Mutations in a nanobody designed against an actinomycete Ig-like domain-containing protein

A leucine on a loop of the target, an Ig-like domain-containing protein from Actinomycetes, is the most distinctive residue of this site: framework and CDR3 side chains of the starting nanobody converge on it. All structures and binding changes described here come from computation, and none is an experimental observation.

Target sequence: MTAWHAYRARWRGADYTASPEPHALELWVRLRRTDPADGFEEVEPGCHVRTVPFGECESLHFVTVVCRWRGEPFQVHGERDGRLLLEYLGGSVLTARRLGLDRVERGVYRCWANRDEVDEMREEAVPVGP

Starting nanobody: DVQLVESGGGSVQAGGSLRLSCAASGRTSSLALMAWFRQAPGKEREFVVAILWPGGITSYADSVKGRFTISVDNAKDTVYLQMNSLKPEDTAVYYCAAAERLRSNLGNMDYWGLGTQVTVSS

A model of the two together, with the target as the first chain:
């Protein structure tokens, strides 16, 4: 399984793939793991979940996969048939045009690129709370 | 800091539609969520809808599910609230709000707009 973006929560000293869940004015976090654990309910094979109050989480980050393509910074959104769906992070309209990127909406430029044309692929985590 | 300006309020007959806008300016790249709240005279402010960043997760109050839709134009730093099938009980001042970090209490937002009046007559 390749997750190109996800929330990651630290709860009771362990890290989990997470999903924030607003319940009216209270924020909860749905934690996910592949193996069984006490307090987690299996919702499908290989997926066990537990929803906890956000206040119990030590941290929450949004994690993306980033890379460089043709010397410019991109976020990876997906993969199909050996190609990656890339979104430009550099902020230059002139650069986006020079690279031949598709303008999906104002300020958003994307393309499909061969996986072997990218480098410096890594996770990037941005804190979003608490 | 961040400034929020609502627009699009007005008067409409029951069953009608309105579209509210919330334009954000300033250091908007630091925001983790934006939300709409509303307050009718003599009542407490109530949650309407939130959109969490990043990831675009949305959550609607039960009273508006299926009738209201939140959307975002990132290039304009603007959030929209499409309100369909409006009812007299939707009459309120609608406030746009934003926060730089996710929090346990979503009503404790960092930034608030001045509000825009929505009036729905029967």
């Amino acid at each position: 399984m390749t997750a190109w973006h996800a929330y990651r929560a630290r709860w009771r000293g362990a890290d989990y793939t997470a999903s924030p869940e607003p319940h009216a004015l209270e924020l909860w976090v749905r934690l996910r793991r592949t193996d069984p654990a006490d307090g987690f309910e299996e919702v499908e094979p290989g997926c066990h979940v537990r929803t906890v109050p956000f206040g119990e989480c030590e941290s929450l980050h949004f994690v993306t996969v980033v890379c460089r393509w043709r010397g410019e910074p991109f976020q990876v959104h997906g993969e199909r048939d050996g190609r990656l769906l890339l979104e430009y992070l550099g902020g230059s309209v002139l650069t986006a045009r020079r690279l031949g990127l598709d303008r999906v909406e104002r300020g958003v430029y994307r393309c499909w690129a061969n996986r072997d044309e990218v480098d410096e692929m890594r996770e990037e985590a941005v804190p979003v709370g608490p | 800091d961040v400034q929020l300006v609502e627009s699009g309020g007005g008067s409409v007959q029951a069953g009608g539609s309105l579209r509210l806008s919330c334009a954000a300016s300033g250091r908007t790249s630091s925001l983790a969520l934006m939300a709409w709240f509303r307050q009718a005279p003599g009542k407490e402010r109530e949650f309407v809808v939130a959109i969490l960043w990043p990831g675009g997760i949305t959550s609607y109050a039960d009273s508006v599910k299926g009738r209201f839709t939140i959307s975002v134009d990132n290039a304009k730093d603007t959030v929209y609230l499409q309100m369909n099938s409006l009812k007299p009980e939707d009459t309120a001042v609608y406030y746009c709000a934003a926060a730089e970090r996710l929090r346990s209490n979503l009503g404790n937002m960092d930034y608030w707009g001045l509000g825009t009046q929505v009036t729905v007559s029967s």

Numbering runs sequentially along each chain and follows no antibody scheme. The loop leucine, target L25, lies against binder F37, F47 and L106. In CDR2, binder L52, I57 and S59 cover target P20 and P22. Binder I57 also meets target Y7, while binder P54 makes a backbone hydrogen bond to Y7 and touches target F62. In CDR3, binder L102, S104 and L106 form backbone hydrogen bonds with target V128, L27 and L25, respectively. Each candidate is made from, and compared with, the best design so far, initially this nanobody.

The predicted effect of S59->D + R103->K is negative. Binder S59 hydrogen-bonds to the backbone of target P22, whereas aspartate stays against the proline without that bond. Lysine at 103, like arginine, only grazes target L27 and F54. Losing a hydroxyl donor is a plausible cause, although the pair does not separate the two mutations.

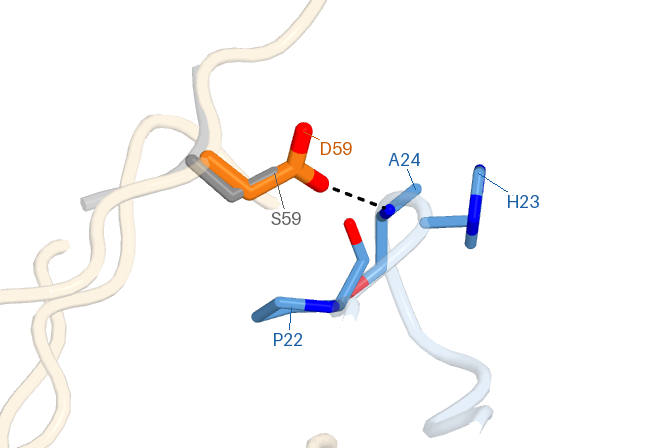
S59->D near target P22, H23 and A24, with the old side chain in gray, the new one in orange and target residues in blue. Throughout, dashed lines are the polar contacts of just the one model drawn; only those that persist from model to model count as bonds in the text.

N105->L is predicted to impair binding. The binder's asparagine has only marginal contact with target L25, and leucine merely brushes L25 and E26. The contacts do not explain the decline, though the added hydrophobic surface evidently finds little to cover.

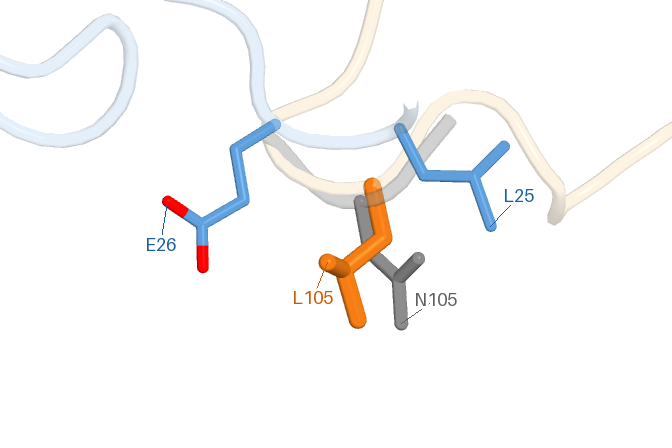
N105->L beside target L25 and E26.

The candidate with P54->E + S104->Y is expected to be a weaker binder, and its pose shifts. Binder E54 leaves target Y7 and F62 to hydrogen-bond with H5. Binder Y104 spreads across target L27, F54 and V128 to P130, exchanging the serine's bonds to L27 and G55 for a backbone bond with G129. Binder R27 and S29 reach target V108 and E105, but binder I57 loses target P20, R101 loses P130 and L102 loses F54. The new contacts apparently do not repay those given up.

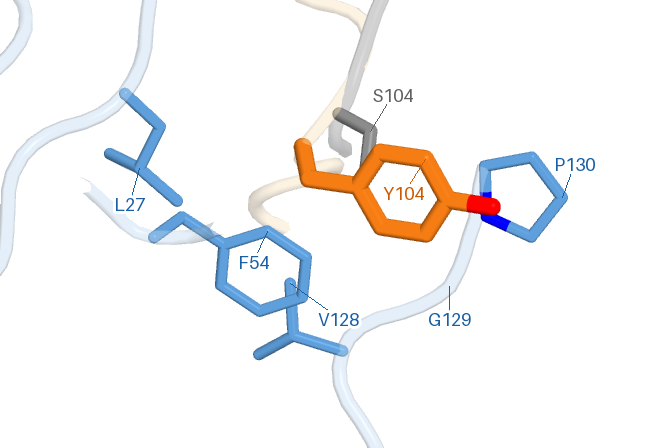
S104->Y with target L27, F54, V128, G129 and P130, the old binder laid onto the new pose.

L52->Y + S104->I is predicted to be very harmful. No reliable pose emerges, so the new contacts are unknown. Binder L52 ordinarily rests on target P20 and P22, and S104 bonds to the backbone of target L27 and G55. Either larger side chain could crowd the interface, and isoleucine also lacks the serine's hydroxyl.

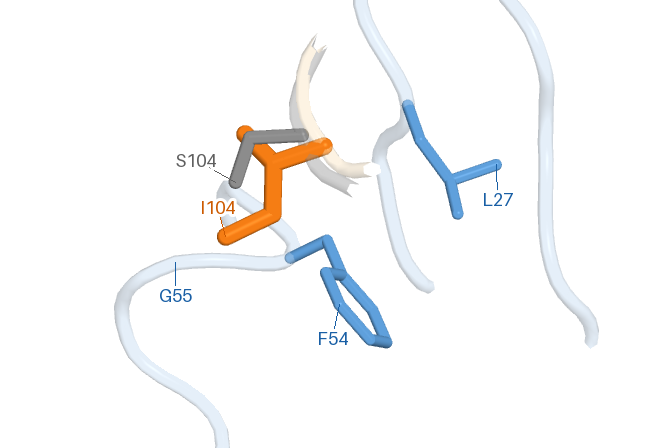
S104->I laid onto the earlier design's pose, near target L27, F54 and G55.

For L102->H + L106->T, the predicted effect is strongly negative, and the nanobody cannot be placed with confidence. Binder L102 normally contacts target L27, F54 and V128, while L106 contacts L25 and L27. Making both leucines more polar probably undermines this hydrophobic cluster, but their separate contributions are unresolved.

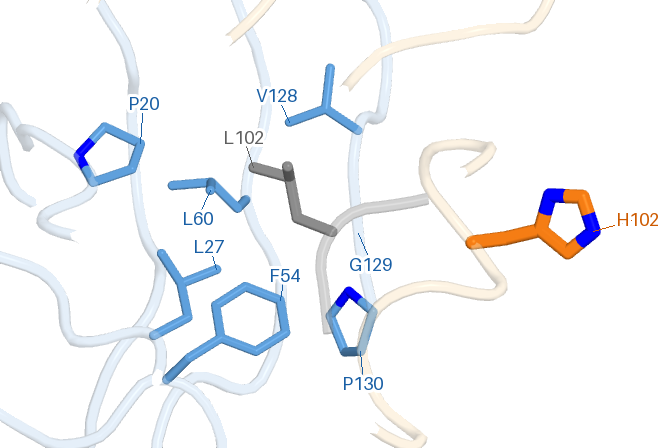
L102->H laid onto the earlier design's pose, among target P20, L27, F54, L60, V128, G129 and P130.

S104->L + G107->K is predicted to impair binding severely, leaving the arrangement of the complex uncertain. Leucine removes the hydroxyl from binder position 104, next to target L27 and G55. Lysine puts a long, charged chain where binder G107 just skims target L25. Either could disturb the fit of CDR3.

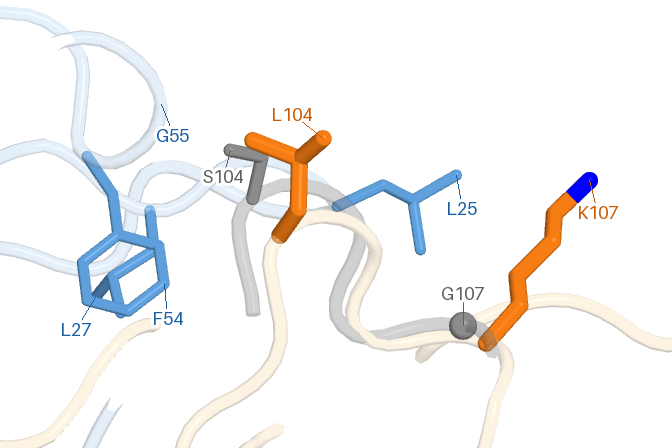
S104->L + G107->K with target L25, L27, F54 and G55.

With I57->Y + R101->L, the nanobody is expected to be a much weaker binder, and it has no dependable pose. The pair replaces the compact isoleucine that lies on target Y7 and P20, along with the arginine that hydrogen-bonds to the backbone of target P130. A poorly fitting ring or the missing donor could be responsible.

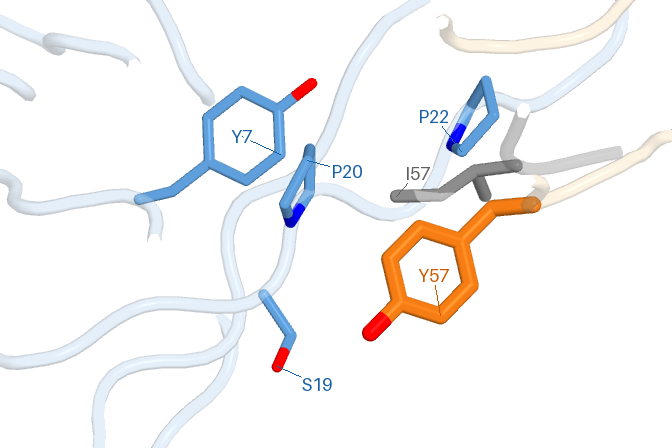
I57->Y near target Y7, S19, P20 and P22.

P54->H is predicted to improve binding, and this candidate becomes the best design so far. Binder H54 keeps the proline's backbone hydrogen bond to target Y7 and its contact with F62, while binder L102 loses contact with target F54. These contacts do not account for the gain. Histidine may suit the aromatic neighbors better, or removing proline may relax CDR2.

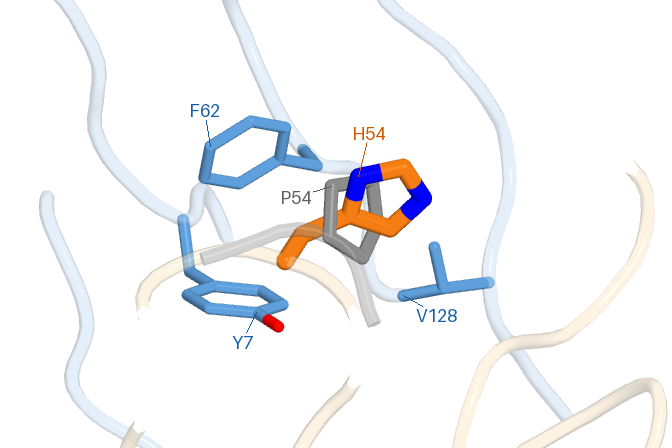
P54->H with target Y7, F62 and V128.

On this new background, L106->H is predicted to be strongly harmful. Binder L106 now nestles against target P22, L25 and L27. Histidine keeps the backbone pairing with L25 and adds a hydrogen bond to that backbone, but retains nonpolar contact only with L27. Although binder I57 gains target P22 and L102 regains target F54, a polar ring seems a poor substitute for leucine here.

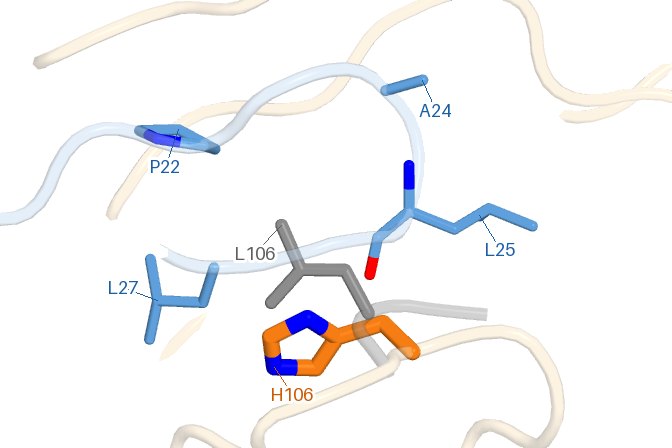
L106->H among target P22, A24, L25 and L27.

L106->V also has a negative predicted effect, though a smaller one. Valine preserves the backbone bond and the contacts with target L25 and L27 but no longer reaches P22, while binder L102 picks up target P20 and F54. Hydrophobic character alone appears insufficient, perhaps because the shorter, beta-branched side chain fills the space less well.

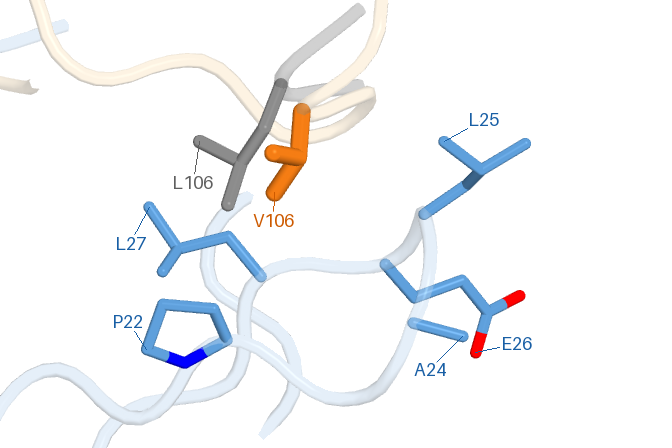
L106->V among target P22, A24, L25, E26 and L27.

I57->R + R103->V is predicted to impair binding greatly. Binder R57 gives up the isoleucine's seat on target Y7 and P20 and only brushes P20 and E21. Position 103 stays peripheral with valine. Elsewhere, binder L106 loses target L27 and L102 regains target F54. The larger local change is at 57, which makes it the likelier cause, though it is not tested alone.

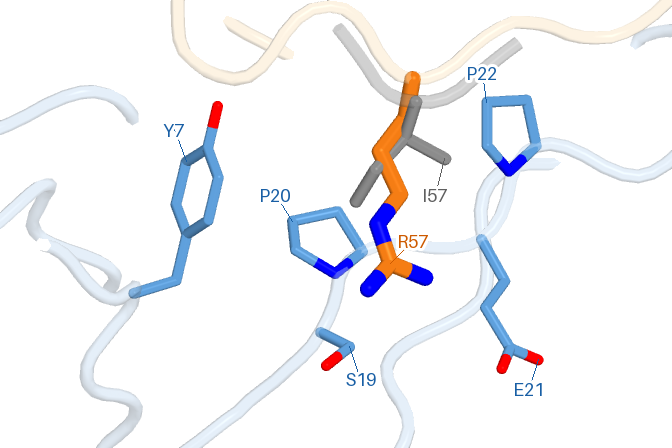
I57->R near target Y7, S19, P20, E21 and P22.

G55->D is predicted to be harmless, with no clear benefit, and is not carried forward. The binder's glycine hardly meets target F62, whereas aspartate lies against Y7 and F62 and hydrogen-bonds to Y7. Binder H54 loses its own backbone bond to Y7 at the same time, so the gain and loss may cancel.

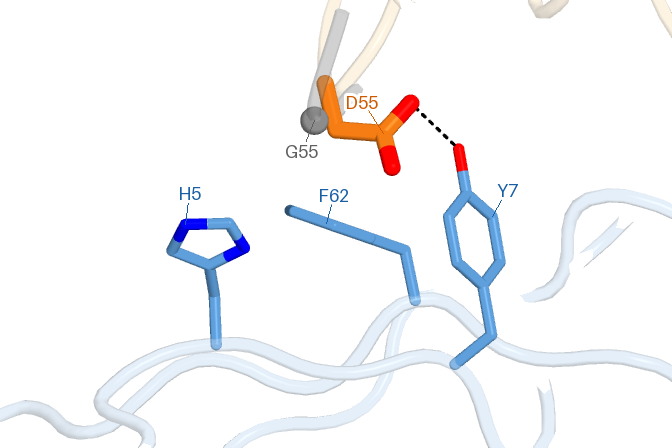
G55->D with target H5, Y7 and F62.

W53->L + G107->A is predicted to be helpful, and both mutations join H54 in the best design so far. Neither tryptophan nor leucine at binder position 53 has steady target contact, while the alanine's methyl group settles onto target L25. Binder H54 gains target V128 and I57 gains P22, whereas L106 loses P22 and S59 loses its hydrogen bond to that residue. Better coverage of L25 is a reasonable explanation, but L53 could also contribute by reshaping CDR2.

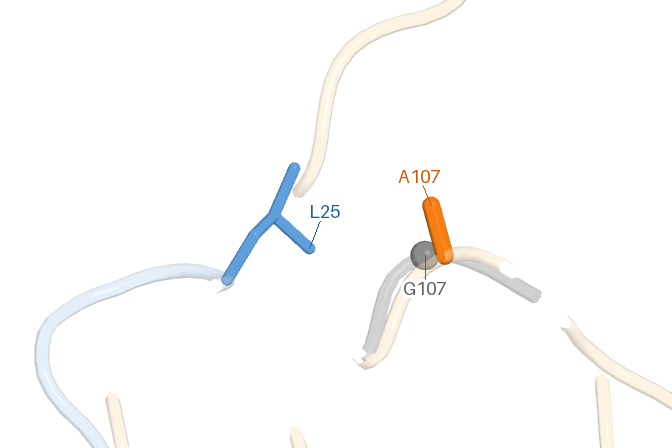
G107->A beside target L25.

Applied to this design, L106->V is again expected to give a weaker binder. Valine makes the same contacts as leucine with target L25 and L27. Binder S59 recovers its bond to target P22, but H54 loses target V128 and I57 loses P20 and P22. Leucine has no P22 contact to lose this time, so its advantage may lie in overall fit, including how CDR2 sits.

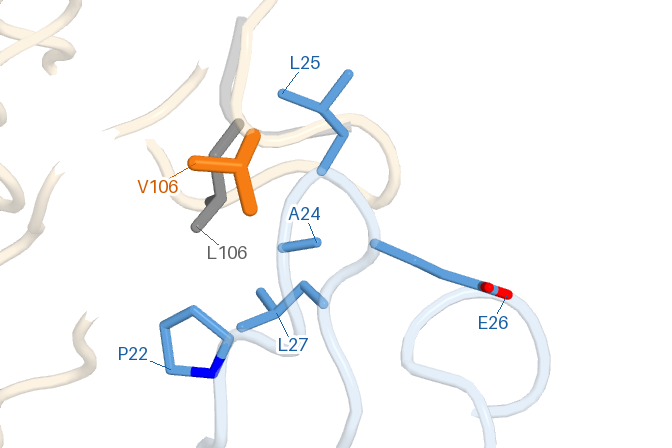
L106->V with target P22, A24, L25, E26 and L27.

The predicted effect of L102->E + N105->S is severely negative, and no trustworthy complex results. Binder L102 lies against target L27 and pairs with the backbone of V128, whereas N105 scarcely reaches target L25. A charge in the leucine's nonpolar surroundings is the more plausible cause, although the serine cannot be excluded.

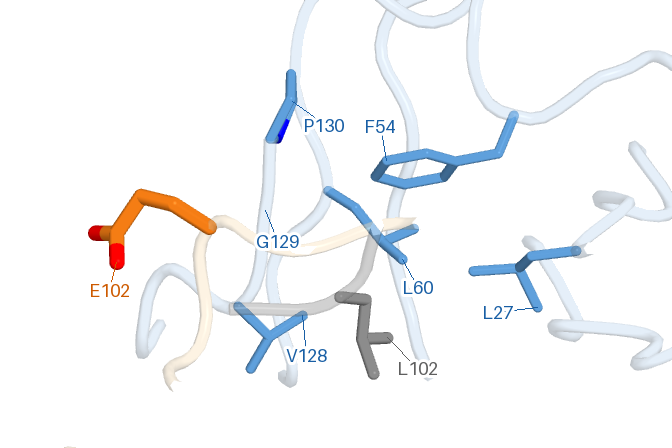
L102->E laid onto the earlier design's pose, among target L27, F54, L60, V128, G129 and P130.

L52->I is predicted to leave binding about the same, and leucine is retained. Both side chains rest on target P20, though binder H54 loses its contact with target V128. The position appears to accept either of these similarly sized aliphatic residues.

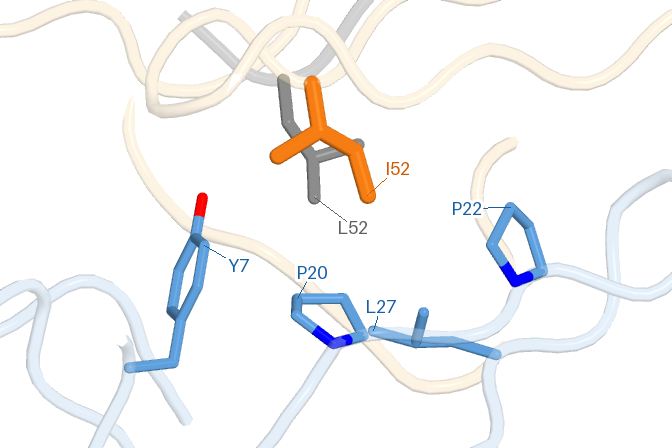
L52->I near target Y7, P20, P22 and L27.

L106->H, now in the design carrying L53 and A107, is predicted to impair binding. Histidine holds the backbone bond with target L25 and the contact with L27, but loses the leucine's side-chain contact with L25. Binder S59 regains its bond to target P22, apparently without compensating. The penalty is smaller than before, yet again suggests that L25 needs a closely fitting nonpolar partner.

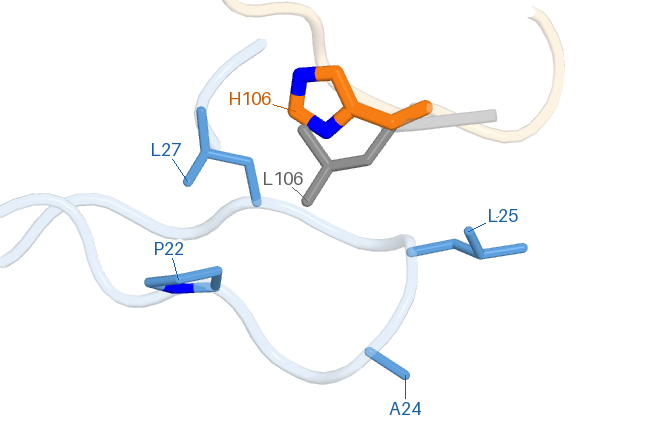
L106->H with target P22, A24, L25 and L27.

The best design overall carries W53->L + P54->H + G107->A. It is expected to be a much stronger binder than the starting nanobody, and its interface is predicted with confidence.

Final nanobody: DVQLVESGGGSVQAGGSLRLSCAASGRTSSLALMAWFRQAPGKEREFVVAILLHGGITSYADSVKGRFTISVDNAKDTVYLQMNSLKPEDTAVYYCAAAERLRSNLANMDYWGLGTQVTVSS

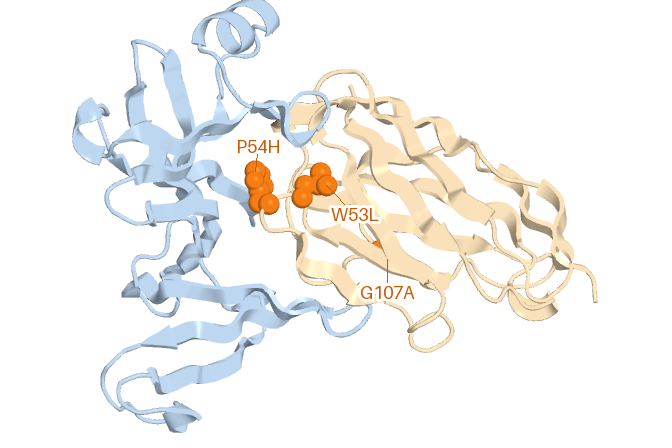
The final complex, with the target in pale blue, the binder in pale orange and side chains that differ from the start as orange spheres.

The predictions favor a binder that encloses target L25 with nonpolar side chains, here F37, F47, L106 and A107, and holds CDR3 to target V128, L27 and L25 through backbone bonds from L102, S104 and L106. The clearest preference is for leucine at 106, where histidine and valine each fare worse alone on both backgrounds. Evidence from paired mutations, which is less direct, favors leucine at 102, a small hydroxyl-bearing residue at 104 to bond with target G55, and alanine at 107 together with leucine at 53.

In CDR2, the predictions favor histidine over proline at 54, against target Y7, F62 and V128, and medium-sized aliphatic residues over target P20 and P22: leucine or isoleucine at 52 and isoleucine at 57. At the edges of the final interface, binder S59 bonds to the backbone of target A24, R101 lies along target V128 and G129, and A75 touches target R106. The changes to avoid, as modelled, are polar or charged replacements for the CDR3 leucines, leucine at 105 and, on paired evidence only, bulky residues at 52, 57, 104 and 107 or aspartate at 59. A new hydrogen bond brings no predicted gain here when it displaces an existing bond or a nonpolar contact.